# A nanobody against the acidic helices of a thioredoxin-like protein

An exposed methionine sat at one edge of this site, an oily side chain on a helical surface rich in glutamate and aspartate. The target was a thioredoxin-like fold domain-containing protein from Betaproteobacteria, and the binder was a nanobody. All structures and binding outcomes here were computer predictions, with nothing measured.

Target sequence: MRPPLPVALLFTTSGCPHCPGVKAALNTLLQEGAIASLETADASDDAKRAQALGVKSVPWFRIGEFEFEGAMTLGEMRMWATRAASASGLRDYFFEMLKSGRRGKVEDMIRADPQRSIALVDLMRDPEASMAIRLGIGAVLEEFQGSAIAAPMTPKLAELLHDPDPRNRADAAHFLSLIGDAEALKLLRGCLDHPDPEVREIAYDALSNPPS

Starting nanobody: QVQLQESGGGLVQAGGSLRLSCAASERILRHVGVGWFRQGPGKEREFAAAISRGGRTTYYADSVKGRFTISRDNDKNTVYLQMNSLKPDDTAVYYCAALAFGTWDSLRRPEKYDYWGQGTQVTVSS

Co-folded model of the target and the binder:
């Protein structure tokens, strides 16, 4: 099942040198049927909404739920429109945000909708996800320690404790230890006799040094 | 762009002590196992010590056991190697390295590590 075509929103101001190019590219996507609609707003005229959306510079635009600032090529925008209409698009957006050092954006999106944390599990399983990306996921989960924000990941991580790939088993146990809520700790207690020695070590360490 | 940086190396007399530090450019050390490796003049890089991701399990090469102690301080995002009773044979460039995934057996194998520091020279004079 594919999501519906994304809607787009563009904020500009008078005299913005890159805004005409971004607007033209978004209109091309509209004509191609890659986006369902385009709304353009002036950030000075609609300042309250711009502030509420966190618009800091123009051009600022959103394709579906994905936000961007600055110039972007038509080819890149077309790729993001395709991703915004895709079931895996959020995983791809989080990949790019972690890769480009914008971990804060990932954290904000998950804080606003904790179900989005499930995309981090999809990302950890992505064969293209480097060690740096997996460490970024750990840092996101560390930010949420002491809260229930990442709890939606727990059922998916529980499945991965038995994944054929030992890297996924170890990461699942580690991420459960960072989540550290009652359900995660229960799963980790069950891991003390897990057949994989690394899963056992992670479980032992976590239960001996639970997060505060 | 994770970067590891060793510090604390230098010249010391036999029988002396040094403490090496391994710091990371990002808050990553809680998420990785950390190993110390060394390469002496004309020798291959060899395992010295490692500490698990959680910090409770430590490993030592036989040549340093009882003299070296590895520890971590996750709040400071730093791993330490305390080296006591130093011998001229301990002279080497010491490297810290990070391994996100793998068993405790992997912690002893340099080919399993994903990130490496630039190294710090330790010279033990007789």
């Amino acid at each position: 099942m594919r999501p519906p075509l994304p809607v787009a929103l563009l904020f500009t101001t008078s005299g913005c040198p890159h805004c005409p190019g971004v607007k033209a590219a978004l209109n091309t996507l509209l004509q191609e049927g890659a986006i369902a609609s385009l709304e353009t707003a002036d950030a000075s005229d609609d300042a309250k909404r711009a502030q509420a959306l966190g618009v800091k510079s123009v051009p600022w635009f959103r394709i579906g739920e994905f936000e961007f600032e600055g110039a972007m090529t038509l080819g890149e925008m077309r790729m993001w429109a395709t991703r915004a209409a895709s079931a895996s698009g959020l995983r791809d957006y989080f990949f790019e945000m972690l890769k480009s050092g914008r971990r804060g954006k990932v954290e904000d999106m998950i804080r606003a909708d904790p179900q989005r944390s499930i995309a981090l599990v999809d990302l950890m399983r992505d064969p293209e996800a480097s060690m740096a990306i997996r460490l970024g996921i750990g840092a996101v989960l560390e930010e949420f320690q002491g809260s229930a924000i990442a709890a939606p990941m727990t059922p998916k991580l529980a499945e991965l404790l038995h994944d054929p790939d030992p890297r996924n088993r170890a990461d699942a146990a580690h991420f459960l230890s960072l989540i550290g809520d009652a359900e995660a700790l229960k799963l980790l207690r069950g891991c003390l006799d897990h057949p994989d020695p690394e899963v056992r070590e992670i479980a032992y360490d976590a239960l001996s040094n639970p997060p505060s | 762009q994770v970067q590891l940086q060793e510090s604390g190396g230098g010249l010391v007399q036999a029988g002396g002590s040094l403490r090496l530090s391994c710091a990371a450019s990002e808050r990553i050390l809680r998420h990785v196992g950390v190993g110390w490796f060394r390469q002496g003049p004309g020798k291959e890089r060899e395992f010295a010590a490692a500490i698990s991701r959680g910090g409770r399990t430590t490993y030592y090469a036989d040549s340093v056991k009882g003299r070296f102690t590895i520890s971590r301080d996750n709040d400071k995002n730093t791993v330490y190697l305390q080296m006591n009773s130093l011998k001229p044979d301990d002279t080497a460039v010491y490297y810290c390295a990070a391994l996100a995934f793998g068993t405790w057996d992997s912690l002893r194998r340099p080919e399993k590590y994903d990130y490496w520091g630039q190294g710090t020279q330790v010279t033990v004079s007789s």

Numbering is sequential along each chain, with no antibody scheme. Names like E142 refer to the target, while "position" always refers to the binder. Each variant was built on the working design, the best so far, and its substitutions were dropped unless I say they were kept.

## The rim around E142 and M131

The first variant combined H to L at position 31 with D to F at position 114. The histidine had hydrogen-bonded to E142 and H174 and rested against G138 and L178, while the aspartate lay on M131. The pair left a weaker predicted binder, with no reliable placement on the target. Leucine cannot make those hydrogen bonds, which may have contributed.

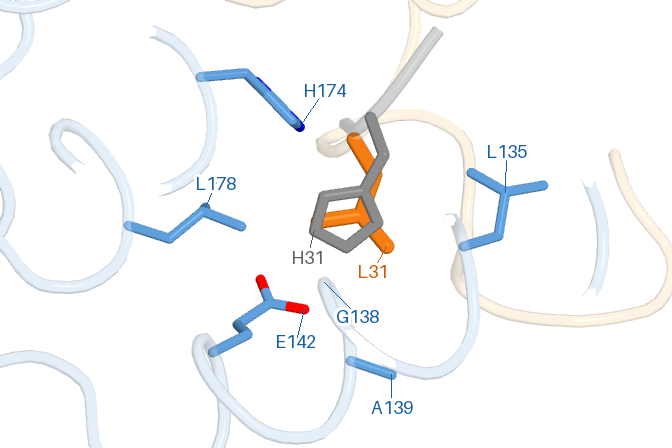
H to L at position 31 near E142, H174 and L178, with the old side chain gray, the new one orange and target residues blue. Here and below, any dashes link polar atoms that lie close in one sampled model; a bond that most other predictions lack is treated as absent in the text.

Next came G to D at position 102, whose backbone had bonded to E198, and Y to W at position 115, which had covered M131 and L135 and bonded to the A132 backbone. The short version: likely worse binding. The complex was too uncertain to read, though an aspartate beside E198 would invite repulsion.

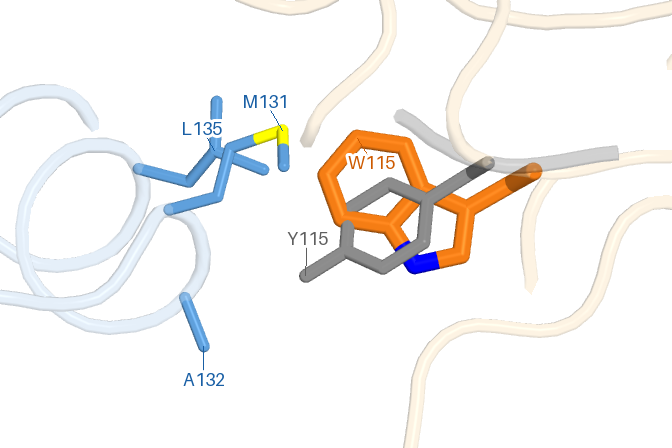
Y to W at position 115, with target M131, A132 and L135.

## The H174 floor and the E201 helix

R to T at position 53 replaced a side chain lying on H174, and F to Q at position 101 replaced a ring touching R134, R167 and D171. The call was that predicted binding went down. No trustworthy pose emerged, so the cost of each smaller side chain stayed unclear.

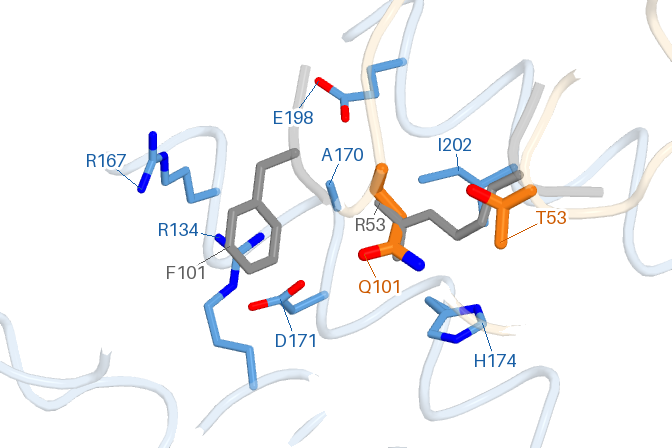
F to Q at position 101 and R to T at position 53, near target R134, R167, D171 and H174.

G to T at position 54, where glycine had only grazed D205 and N209, came with Y to H at position 115, the tyrosine over M131, A132 and L135. This left a stronger predicted binder, and both were kept. The threonine hydrogen-bonded to E201 and nestled against E201, I202 and D205, while the histidine retained only M131. The arginine at position 56 also gained a salt bridge to D205. Filling the space beside that helix looked like the main benefit, though neither substitution was tested alone.

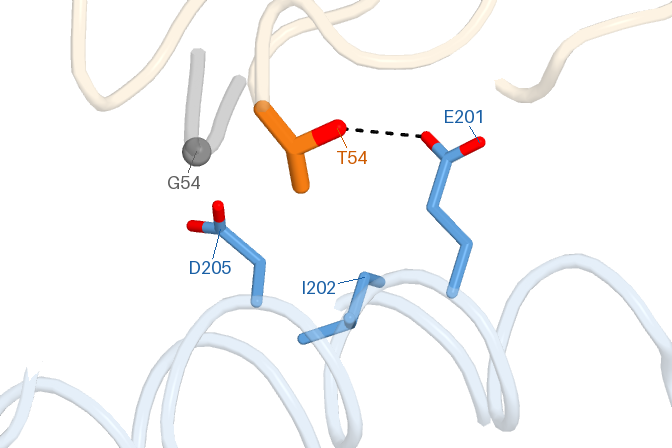
G to T at position 54, with target E201, I202 and D205.

R to K at position 27 and R to K at position 30 followed. In the working design, the first arginine had no lasting contact and the second paired with E142. The short version: likely no change, so the arginines stayed. Lysine at position 30 preserved the salt bridge, suggesting that either positive side chain could serve, and position 27 remained unengaged.

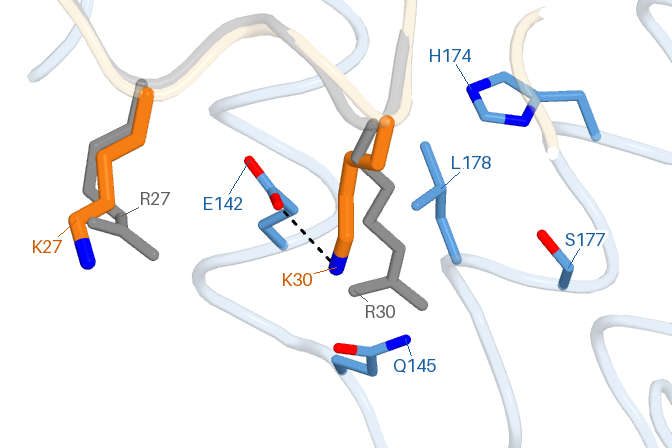
R to K at positions 30 and 27, near target E142, Q145 and H174.

Another variant made T to P at position 54, W to L at position 104, R to Q at position 109 and P to Q at position 110. The threonine had bonded to E201, the tryptophan had lain across P197, E198 and E201, and the other two had stayed clear of the target. Predicted binding went down. Proline still fitted against the helix but lacked the hydrogen bond, leucine hardly reached E198 and E201, and the D205 salt bridge disappeared. Any of these losses could have mattered.

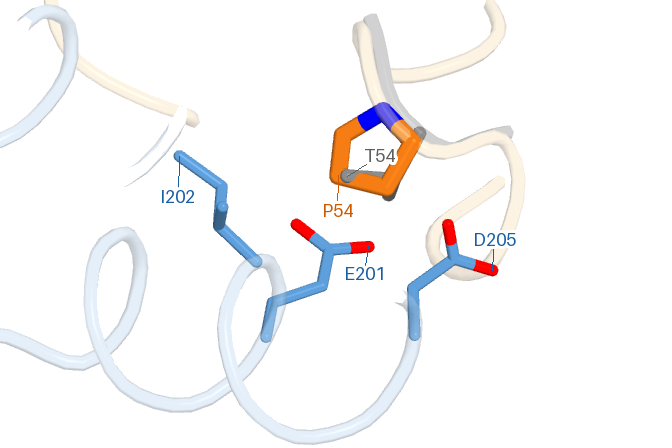
T to P at position 54, with target E201, I202 and D205.

## The CDR3 surface from M131 to E198

T to Y at position 57 was combined with A to I at position 100, W to K at position 104 and H to I at position 115. The old residues had, respectively, bonded to E201, touched M131 and L135, covered P197, E198 and E201, and rested on M131. The set left a much weaker predicted binder. Tyrosine spread over E201, Y204 and D205, and both isoleucines touched M131, but lysine only brushed E201. Positions 52, 54 and 57 all lost their bonds to E201, which the added bulk apparently could not make up for.

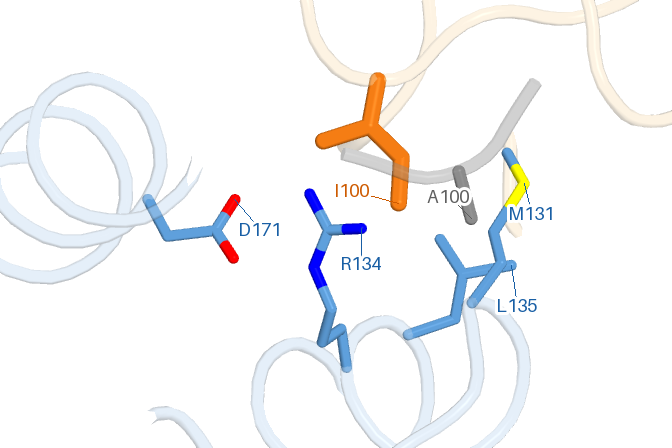
A to I at position 100, with target M131, R134, L135 and D171.

I to V at position 28, which had touched L135, was paired with F to V at position 101, by then lying against R134, D171, H174 and F175. The short version: likely worse binding. Position 28 held on to L135, but valine at position 101 only skimmed R167 and E198. In this loop, the ring's contacts seemed to go unreplaced.

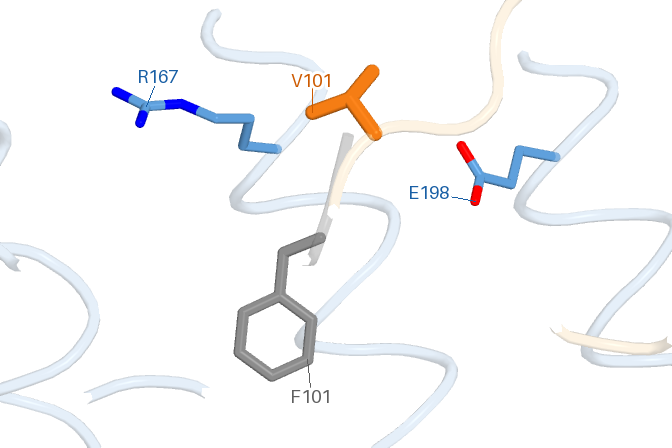
F to V at position 101 near target R167 and E198, with the old binder overlaid on the new pose.

I to L at position 28 and F to L at position 101 altered those same contacts, alongside T to K at position 54 and T to V at position 57, both hydrogen-bond partners of E201. The call was a steep fall in predicted binding. The model could not settle on a complex, although removing both hydroxyls facing E201 was a plausible cause.

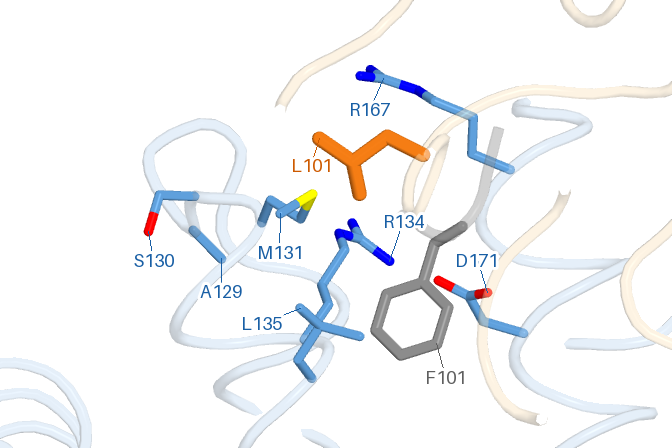
F to L at position 101, near target M131, R134, R167 and D171.

Next were R to N at position 27, R to A at position 53, F to R at position 101 and W to K at position 104. Position 27 had been free, position 53 had paired with D171 and leaned on H174, and the two aromatics had covered the patches around R134 and E198. These left a far weaker predicted binder with no dependable pose. Losing two rings and a salt bridge together may have been too much.

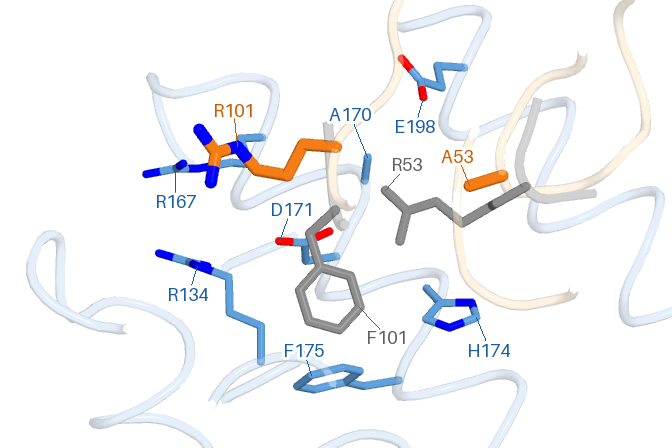
F to R at position 101 and R to A at position 53 near target R134, D171 and H174, with the variant overlaid on the earlier design's pose.

## CDR2 and the acids D171, E201 and D205

R to S at position 53, T to K at position 54 and R to L at position 56 replaced the partners of D171, E201 and D205, respectively. With them came F to H at position 101, the ring beside R134 and F175. The short version: likely much worse binding. The placement was uncertain, but the variant had shed two arginines suited to this acidic surface.

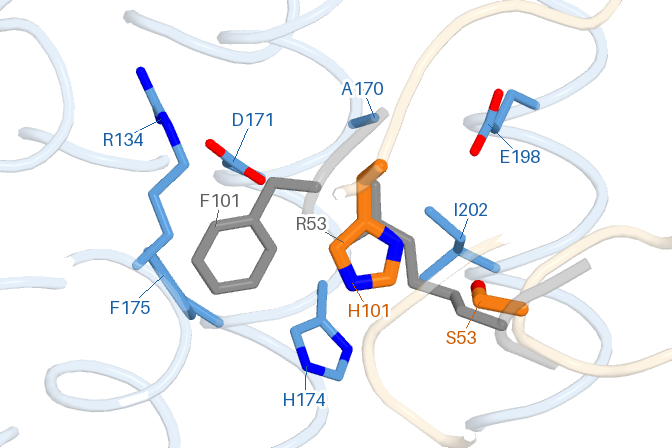
F to H at position 101 and R to S at position 53, near target R134, D171, H174 and F175.

S to R at position 52 and T to N at position 54 changed two residues that had hydrogen-bonded to E201. Predicted binding went down sharply. Both new side chains turned to D205, arginine with a salt bridge and asparagine with a hydrogen bond, and position 31 lost its bond to H174. An extra charge pair apparently did not compensate for leaving E201.

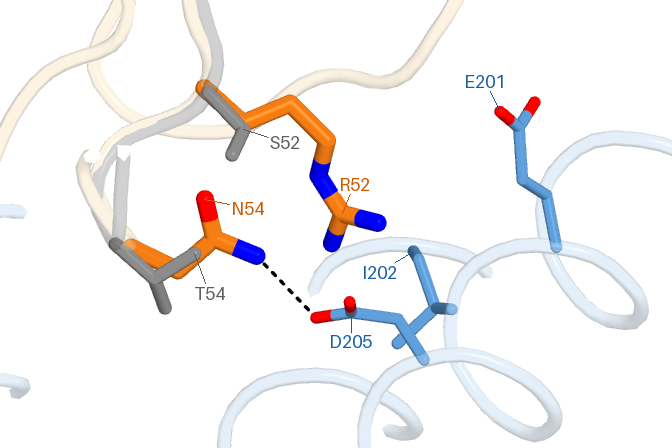
T to N at position 54 and S to R at position 52 near target E201, I202 and D205, with the old binder overlaid on the new pose.

## The P166 and E198 corner

R to E at position 27, which had no stable partner, came with T to D at position 103, which had sat against P166 and R167. The pair left a much weaker predicted binder that could not be placed with confidence. Extra negative charge probably suited this acidic site poorly, even with R167 nearby.

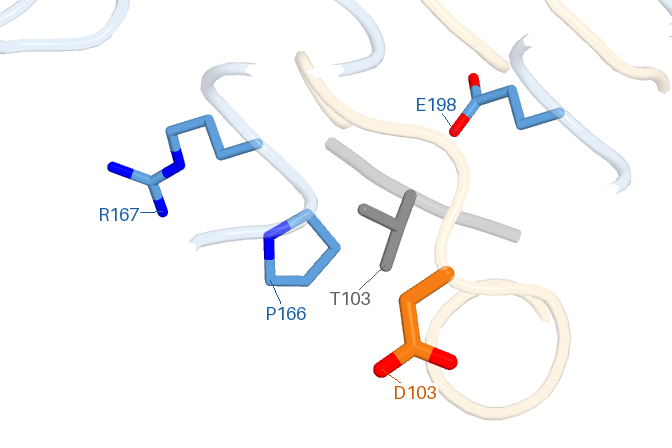
T to D at position 103, with target P166, R167 and E198.

F to V at position 101 returned, this time with G to V at position 102. The ring had contacted R134, D171, H174 and F175, while the glycine had only just reached E198. The short version: likely better binding, and both were kept. Position 101 now rested on P166 and R167, the backbone at position 102 bonded to E198, and position 32 reached M131. Since the same substitution at position 101 had been in a losing variant, its value probably depended on its neighbor reshaping the loop.

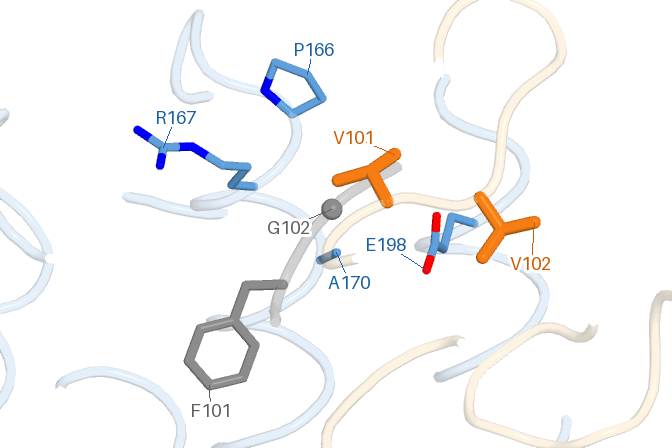
F to V at position 101 and G to V at position 102 near target P166, R167 and E198, with the old binder overlaid on the new pose.

Then came I to V at position 28, V to M at position 34, T to S at position 57 and V to T at position 102. The old residues had touched L135, made no regular contact, bonded to E201 and bonded to E198 through the backbone, in that order. Predicted binding went up, and all four joined the working design. Positions 28 and 57 kept their partners, and methionine stayed off the target. Threonine added a side-chain hydrogen bond to E198 while retaining the backbone one, an appealing explanation that this variant could not isolate.

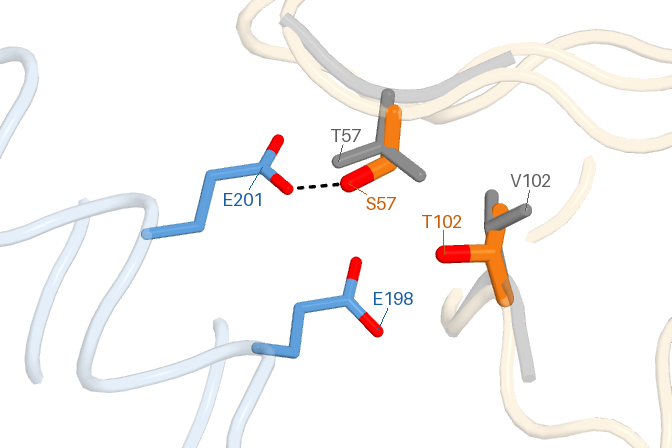
V to T at position 102 and T to S at position 57, with target E198 and E201.

## The helix from E201 to D205

R to S at position 56 removed an arginine that had stretched along E201 and Y204 to pair with D205. It came with L to K at position 99, where leucine had grazed M131. They left a far weaker predicted binder. Neither new residue held a contact, and position 53 slipped off A170 and I202. Serine probably lacked both the reach and the charge for this spot.

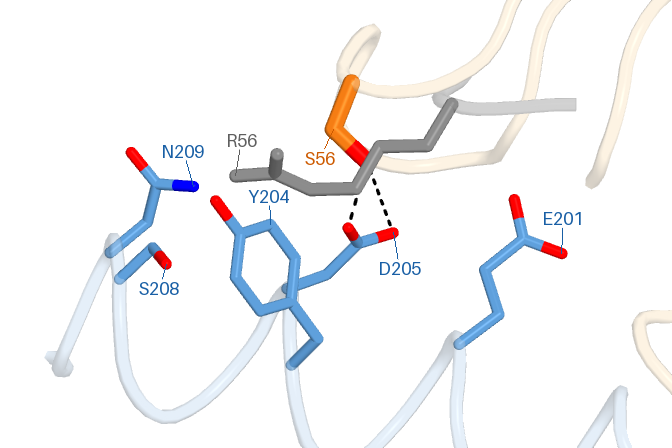
R to S at position 56, near target E201, Y204 and D205.

T to V at position 54 took the hydroxyl from an E201 partner, while V to T at position 101 added one to a residue touching P166 and E198. The short version: likely much worse binding. Valine still lay against E201, I202 and D205 but lost the hydrogen bond, and the new threonine made no consistent contact. Both substitutions nearly preserved shape, so polarity seemed to matter at one or both positions.

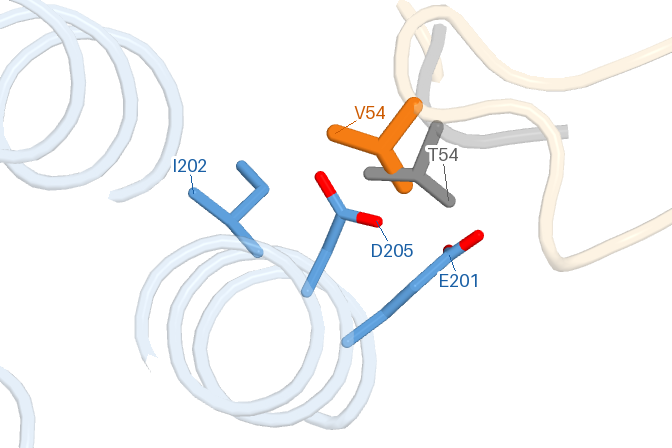
T to V at position 54, with target E201, I202 and D205.

R to L at position 53 was combined with T to N at position 54, G to S at position 55 and A to W at position 98. The arginine had paired with D171 amid A170, H174 and I202, the threonine had bonded to E201, the glycine had brushed E201, and the alanine had touched M131. The call was a large drop in predicted binding. Without a credible pose, the lost salt bridge and crowding by tryptophan remained guesses.

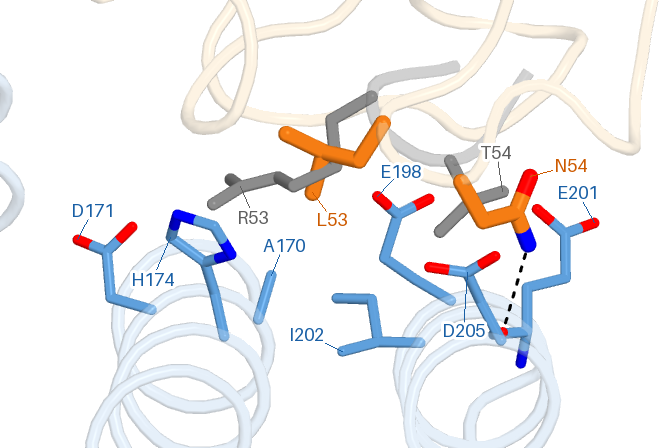
T to N at position 54 and R to L at position 53, near target D171, H174, E201 and I202.

## What the target wanted

The best design was the one that gained threonine at position 102. Its predicted binding was far better than that of the start, and its modelled interface was confident.

Final nanobody: QVQLQESGGGLVQAGGSLRLSCAASERVLRHVGMGWFRQGPGKEREFAAAISRTGRSTYYADSVKGRFTISRDNDKNTVYLQMNSLKPDDTAVYYCAALAVTTWDSLRRPEKYDHWGQGTQVTVSS

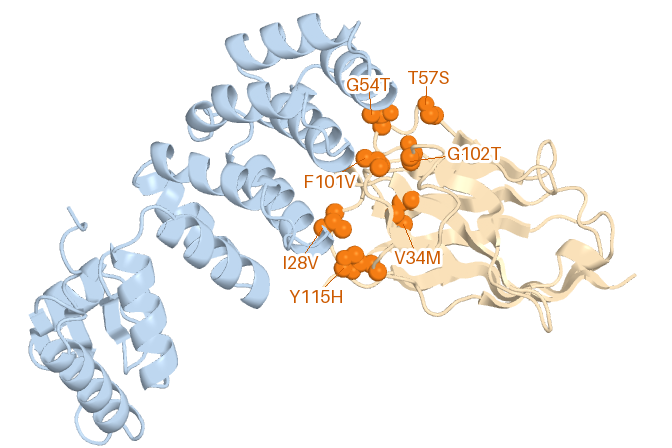
The whole final complex, with the target pale blue, the binder pale orange and side chains that differ from the start as orange spheres.

The predictions favored small hydroxyl residues around the target's glutamates: serine at position 52, threonine at position 54 and serine or threonine at position 57 for E201, plus threonine at position 102 for E198. They also favored long positive side chains, with arginines at positions 53 and 56 reaching D171 and D205, and arginine or lysine at position 30 meeting E142. Histidine at position 31 linked E142 and H174.

Modest nonpolar side chains at positions 28, 32 and 98, with histidine at position 115, covered the M131 and L135 patch. Valine at position 101 suited the P166 corner when position 102 also carried a branched residue.

Most of this evidence came from combined substitutions. With that caveat, the predictions argued against adding acidic residues, removing the CDR2 arginines or the tryptophan at position 104, and trading hydrogen bonds to E201 for bulk.